Recognition of a DUF1292 protein by a nanobody

The target was a DUF1292 domain-containing protein from Clostridia, or possibly one domain of it.

Target sequence: MRQAEKTDEQIIRTEMCDAEGYRYTYDLLTRESRATASYRLPLYSVRVTLVTPEGKETTAELSDVFADPGRAILFFDHIRENLATPIDLPYIFEDEFHS

Starting nanobody, numbered sequentially along the chain: QVQLVESGGGSVQPGESLRLSCQASGRIYSLIRMAWYRQAPGKQRELVARIRSSGSTTYGDSAWGRFTISRDNTRNTVYLQMTSLNVEDTAVYYCNGLAIDEEYPNTIKGYWGRGTQVTVSS

The structures and binding outcomes described here were predicted by computer, not measured.

The first candidate put leucine in place of Ile32 in the nanobody's CDR1 and arginine in place of Ile100 in CDR3. Neither isoleucine had held a steady contact with the target. Predicted affinity rose, and the pair became the baseline. Arg100 lay against the target's helical Pro90 and formed a salt bridge with Glu94, which Leu32 only grazed. The pose shifted, bringing the binder's Asn106 onto Pro90 and breaking the salt bridges from its Arg33 and Arg52 to Glu94. Arginine's long stem and charged tip plausibly suited this partly nonpolar, partly acidic patch, although the two changes were not tested separately.

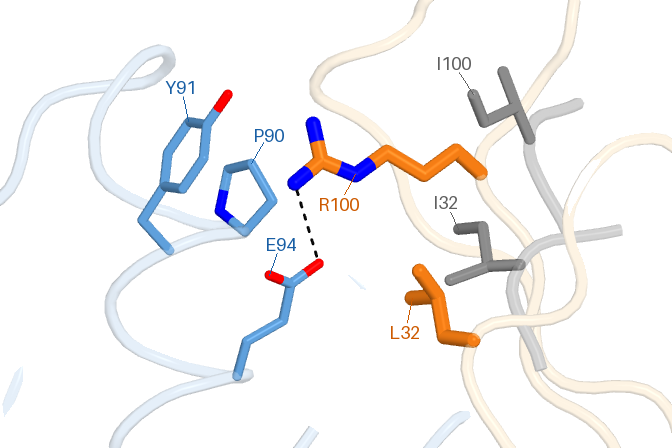
Arginine in place of Ile100 and leucine in place of Ile32 near Pro90, Tyr91 and Glu94, with old side chains gray, new ones orange and target residues blue. Each close-up shows one of several predicted models, with close polar atoms joined by dashes; the text follows the consensus of the predictions, so the two can differ.

Lysine was then tried in place of Gly110, a CDR3 residue whose backbone hydrogen-bonded to that of the target's Ser63. This candidate was predicted to bind far worse and was dropped. No reliable pose emerged, possibly because the closely paired backbones left no room for a side chain.

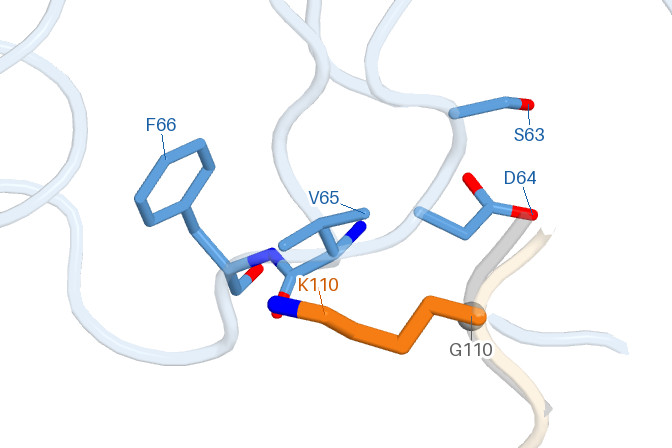
Lysine in place of Gly110, overlaid on the baseline pose beside target residues Ser63 to Phe66.

Another CDR3 candidate combined serine in place of Asn106 with valine in place of Ile108. Asn106 had rested on the target's Pro90, while Ile108 had packed against Leu62 and Pro90 and paired its backbone with Glu61 and Ser63. It was a poorer predicted binder, so the baseline stood. The smaller residues kept the same partners and perhaps filled the space less well, but neither could be singled out.

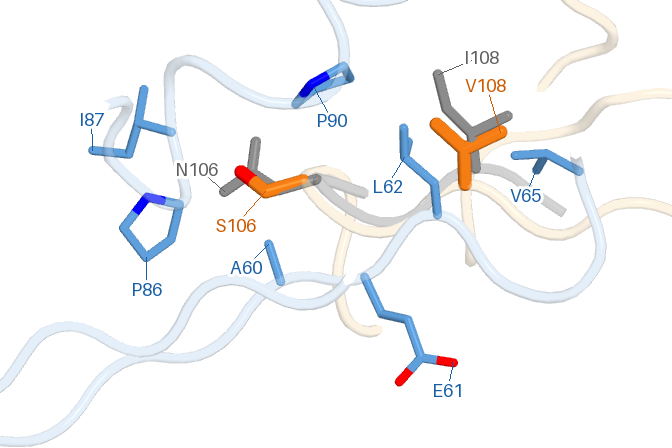
Valine in place of Ile108 and serine in place of Asn106, with the target's Glu61, Leu62 and Pro90.

Proline went in place of Leu32, which had only brushed the target's Glu94. Predicted affinity was essentially unchanged, and leucine stayed. Pro32 found no lasting contact, while the neighbouring Arg33 came to rest on Glu94. Position 32 apparently contributed little in this baseline.

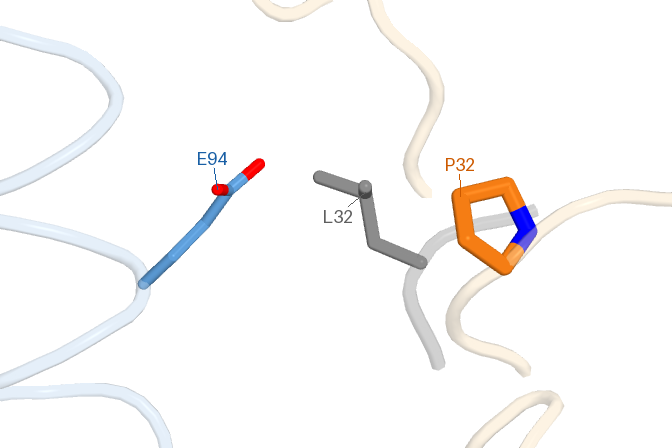
Proline in place of Leu32, near the target's Glu94.

Next came valine in place of Asn106, the residue lying on the target's Pro90. Predicted affinity fell, and asparagine was retained. Val106 packed against Ala60 in the target's strand instead, suggesting that extra hydrophobicity did not make up for leaving the helix.

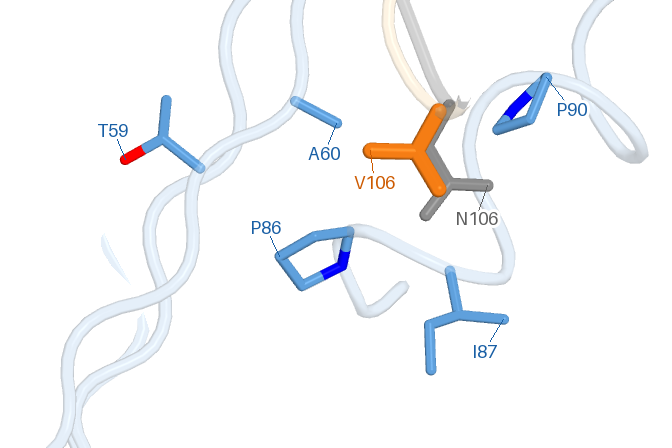
Valine in place of Asn106, among the target's Ala60, Pro86 and Pro90.

With methionine in place of Ile108, a flexible chain replaced the branched one that had touched the target's Leu62 and Pro90. The candidate was predicted to bind worse and was set aside. Met108 kept those contacts and the backbone pairing, and also reached Glu94, but the binder's Leu98 lost touch with the target's Val65. The longer side chain may have disturbed the packing around it.

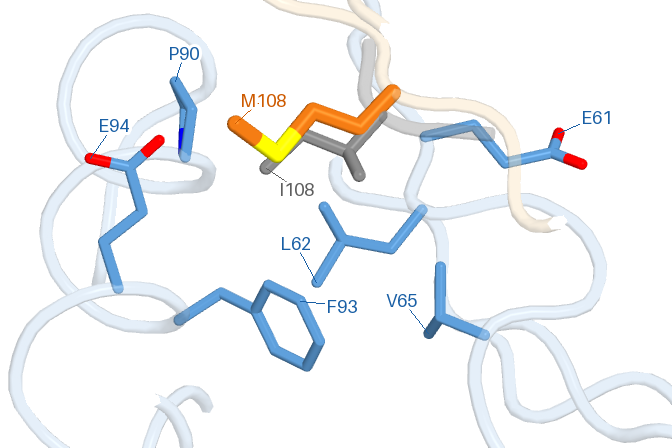
Methionine in place of Ile108, with the target's Leu62, Val65, Pro90 and Glu94.

Tyrosine in place of Ile108 brought an aromatic ring to the same site on the target's Leu62 and Pro90. This too was a poorer predicted binder, and isoleucine remained. The local contacts survived, but the pose moved. The binder's Arg33 regained its salt bridge with Glu94, while Leu98 left the target's Val65 and Arg100 left Pro90. Together with the methionine result, this suggested a site with little tolerance for longer or bulkier residues.

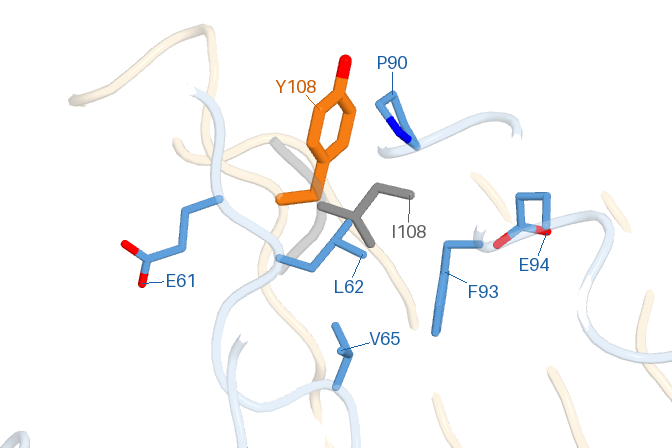
Tyrosine in place of Ile108, with the target's Leu62, Val65, Pro90 and Phe93.

The following candidate had arginine in place of Lys109, a CDR3 residue in only faint contact with the target's Ser63 and Val65. It was predicted to bind better and became the baseline. Arg109 sat near the target's Lys6, a like charge, so the contacts did not explain the gain. A later model showed it hydrogen-bonding to Ser63, a possible benefit of the guanidinium group.

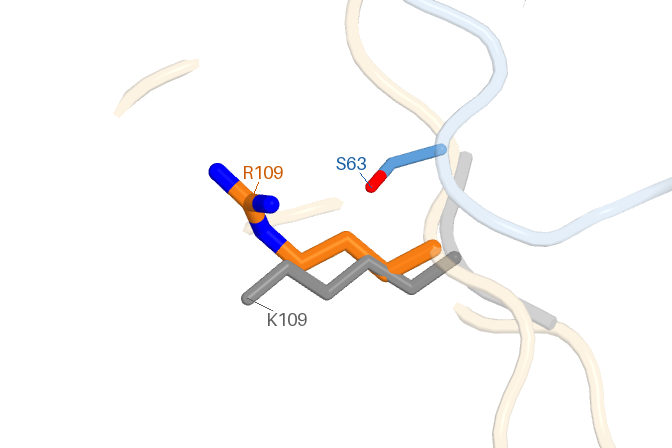
Arginine in place of Lys109, beside the target's Ser63.

Threonine in place of Arg33 in CDR1 was paired with lysine in place of Arg52 in CDR2. Arg33 had lacked a steady partner, and Arg52 had just reached the target's His98. Predicted affinity stayed about level, and neither change was adopted. Both new residues packed against His98, evidently without net benefit.

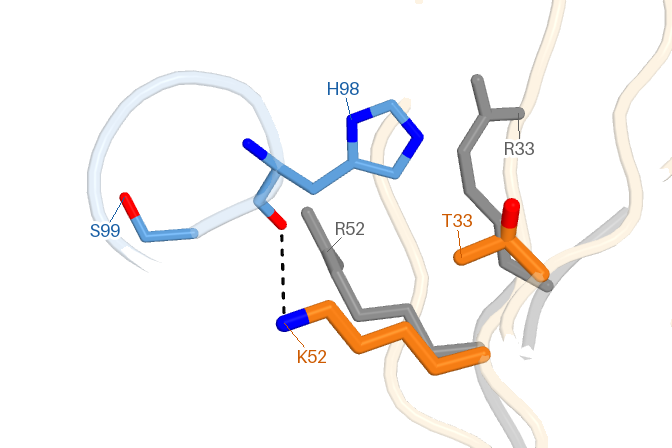
Lysine in place of Arg52 and threonine in place of Arg33, near the target's His98 and Ser99.

A further pair put tyrosine in place of Arg50 in CDR2 and phenylalanine in place of Tyr111 in CDR3. Arg50 had made no consistent contact, whereas Tyr111 had leaned on the target's Gln3. The candidate was predicted to bind about as well as the baseline, which was kept. Tyr50 hydrogen-bonded to the backbone of the target's Phe97, and Phe111 had no steady partner. The gain and loss may have cancelled, or both may have been minor.

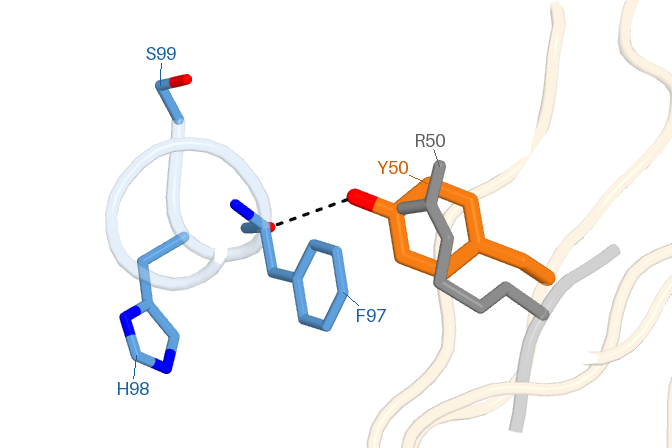
Tyrosine in place of Arg50, beside the target's Phe97, His98 and Ser99.

Lysine was placed in CDR3 in place of Leu98, which had packed against the target's Val65 and Phe93. Predicted affinity fell, and the change was discarded. Lys98 touched the same residues, and the binder's Arg52 gained a hydrogen bond to the target's His98. The likely cost was holding a charged group against a nonpolar patch.

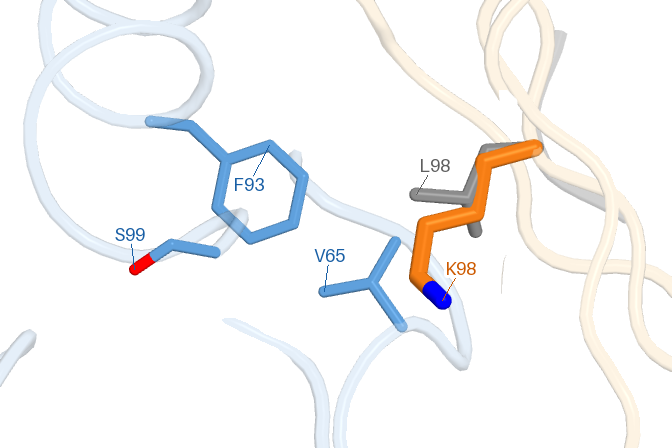
Lysine in place of Leu98, with the target's Val65, Phe93 and Ser99.

Glycine in place of Arg33 removed a CDR1 side chain that had no regular contact with the target. The result was a better predicted binder and the new baseline. Gly33 itself barely met the target's Phe97, but the adjacent Leu32 now packed against Phe93, Glu94 and Phe97. Freed space or added backbone flexibility probably let the loop settle onto the helix, something the earlier threonine-containing candidate had not shown.

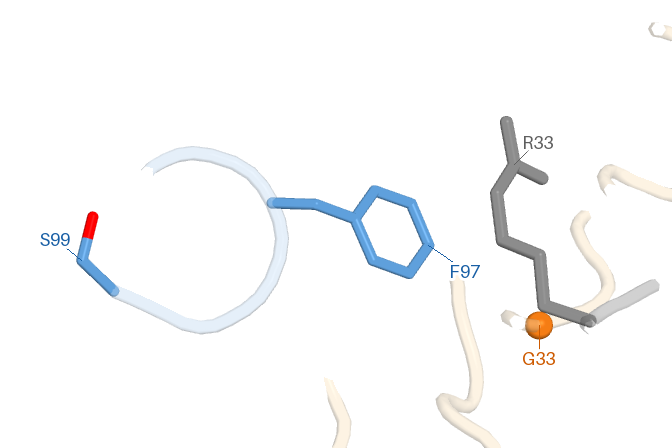
Glycine in place of Arg33, near the target's Phe97 and Ser99.

Serine was then tried in place of Leu32, which by now lay on the target's Phe93, Glu94 and Phe97. The candidate was predicted to bind worse and was not kept. Ser32 held none of these contacts, although the binder's Asn106 picked up the target's Pro86. A small polar residue presumably could not cover the aromatic rings. Unlike the earlier proline, it replaced a leucine that was well engaged.

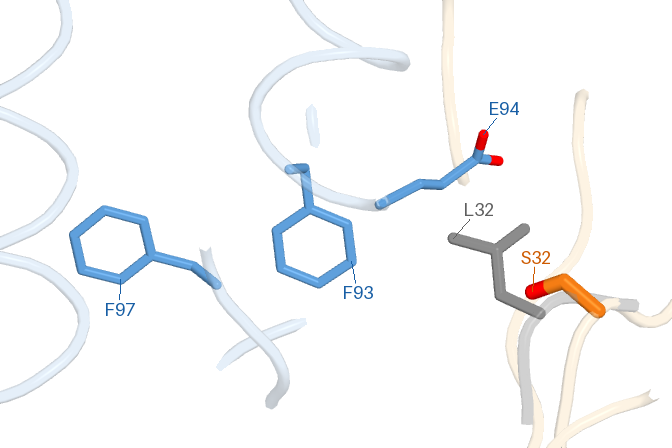
Serine in place of Leu32, facing the target's Phe93, Glu94 and Phe97.

Arginine in place of Leu32 set a positive charge against the same helical patch of the target. Predicted affinity again fell, leaving leucine in the baseline. Arg32 formed a salt bridge with Glu94 but gave up Phe93 and Phe97. Nonpolar packing seemed to be worth more here than another ion pair.

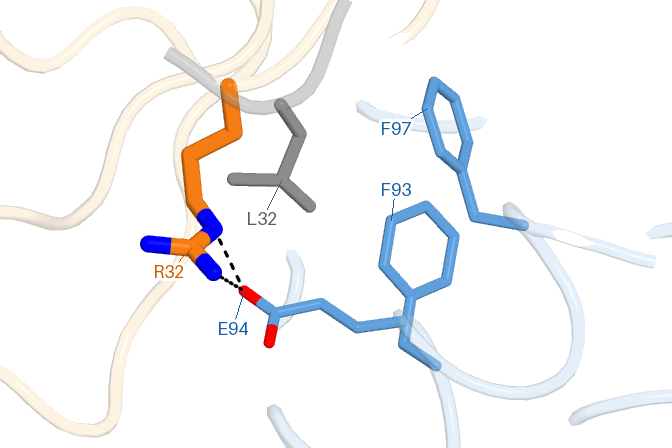
Arginine in place of Leu32, facing the target's Phe93, Glu94 and Phe97.

Valine in place of Leu98 was combined with aspartate in place of Arg100. Leu98 had covered the target's Val65, Phe93 and Phe97, while Arg100 had lain on Pro90 and Tyr91 and formed a salt bridge with Glu94. The pair gave a poorer predicted binder and was rejected. Val98 reached only Phe97, Asp100 put a negative charge near Glu94, and the binder's Leu32 slipped off both phenylalanines. Lost packing and charge repulsion were both plausible causes.

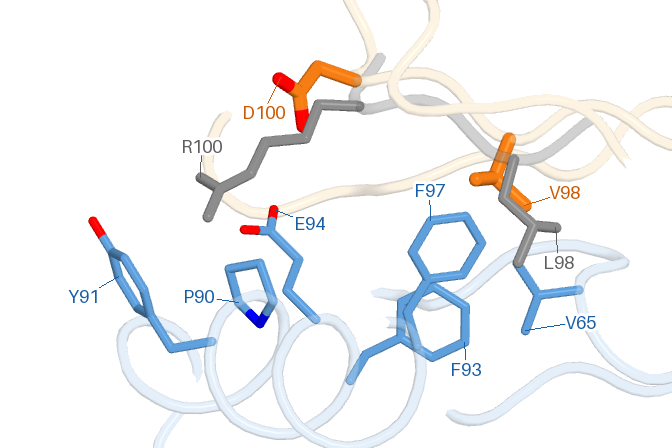
Valine in place of Leu98 and aspartate in place of Arg100, with the target's Val65, Phe93, Glu94 and Phe97.

Proline in place of Arg100 came together with aspartate in place of Asn106. Both original residues had touched the target's Pro90, and the arginine had also engaged Tyr91 and Glu94. Predicted affinity fell steeply, and the baseline was retained. No dependable pose was found. Proline could not form the salt bridge and may have distorted CDR3, but its effect could not be separated from that of the added negative charge.

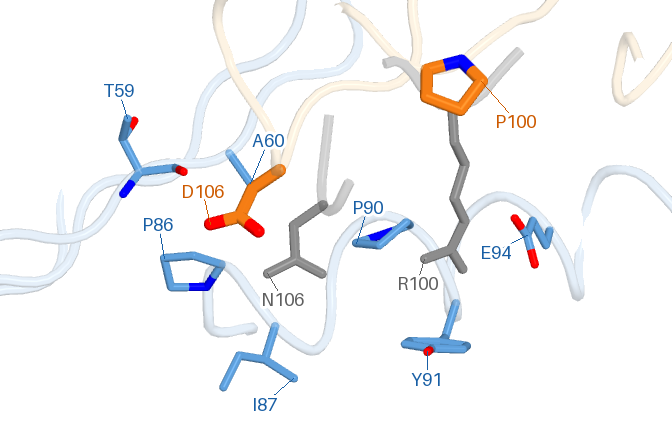
Aspartate in place of Asn106 and proline in place of Arg100, overlaid on the baseline pose near the target's Pro90, Tyr91 and Glu94.

Serine in place of Gly110 added a small side chain where the binder's backbone paired with the target's Ser63. This candidate was predicted to bind far worse and was dropped. Ser110 preserved the pairing, hydrogen-bonded to the backbone of Asp64 and touched Asp64 and Val65. Elsewhere, however, the binder's Leu32 lost Phe93 and Phe97, and its framework Tyr37 lost Ala67. Taken with the lysine result, this suggested that even a small side chain wedged the partners apart.

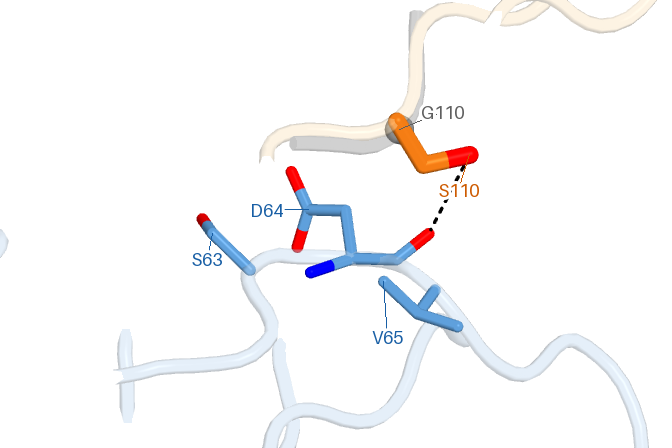
Serine in place of Gly110, against the target's Ser63, Asp64 and Val65.

The best design carried leucine in place of Ile32, glycine in place of Arg33, arginine in place of Ile100 and arginine in place of Lys109. It was predicted to bind far better than the starting nanobody, with a confidently modelled interface.

Its sequence was: QVQLVESGGGSVQPGESLRLSCQASGRIYSLLGMAWYRQAPGKQRELVARIRSSGSTTYGDSAWGRFTISRDNTRNTVYLQMTSLNVEDTAVYYCNGLARDEEYPNTIRGYWGRGTQVTVSS

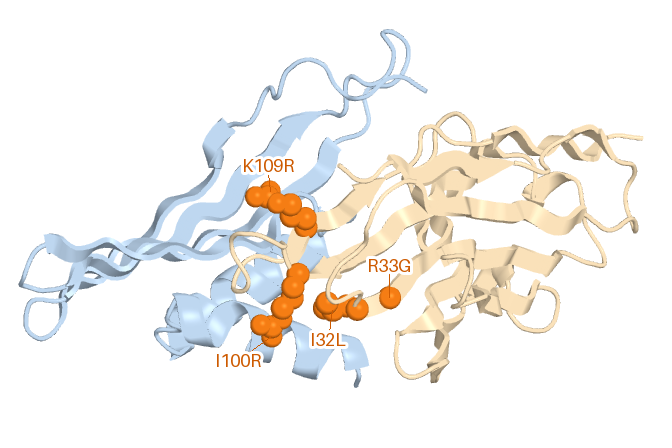
The final complex, with the target pale blue, the binder pale orange and the side chains that differ from the start as orange spheres.

The predictions favored a binder that paired its CDR3 backbone with the target's strand at Glu61 and Ser63 while covering the adjacent helix. Along the strand, they preferred isoleucine at binder position 108, arginine over lysine at 109 and, most sharply, glycine at 110. On the helix, they favored leucines at 32 and 98 against the target's Phe93 and Phe97, with glycine at 33 apparently letting Leu32 settle. The best design also set Arg100 across Pro90 and Tyr91 to meet Glu94, and kept Asn106 on Pro90. Its framework residues Tyr37, Arg45, Tyr94 and Trp112, which were never varied, covered the target's Leu41, Leu43 and Ala67.

The predictions disfavored side chains at 110, longer or bulkier residues at 108, valine at 106, and polar or charged replacements for the packed leucines. Candidates lacking Arg100 and carrying a new acidic residue also did poorly, though always with two changes at once. Fresh hydrogen bonds or salt bridges did not raise predicted affinity when they came at the expense of the nonpolar packing on the target's Val65, Phe93 and Phe97.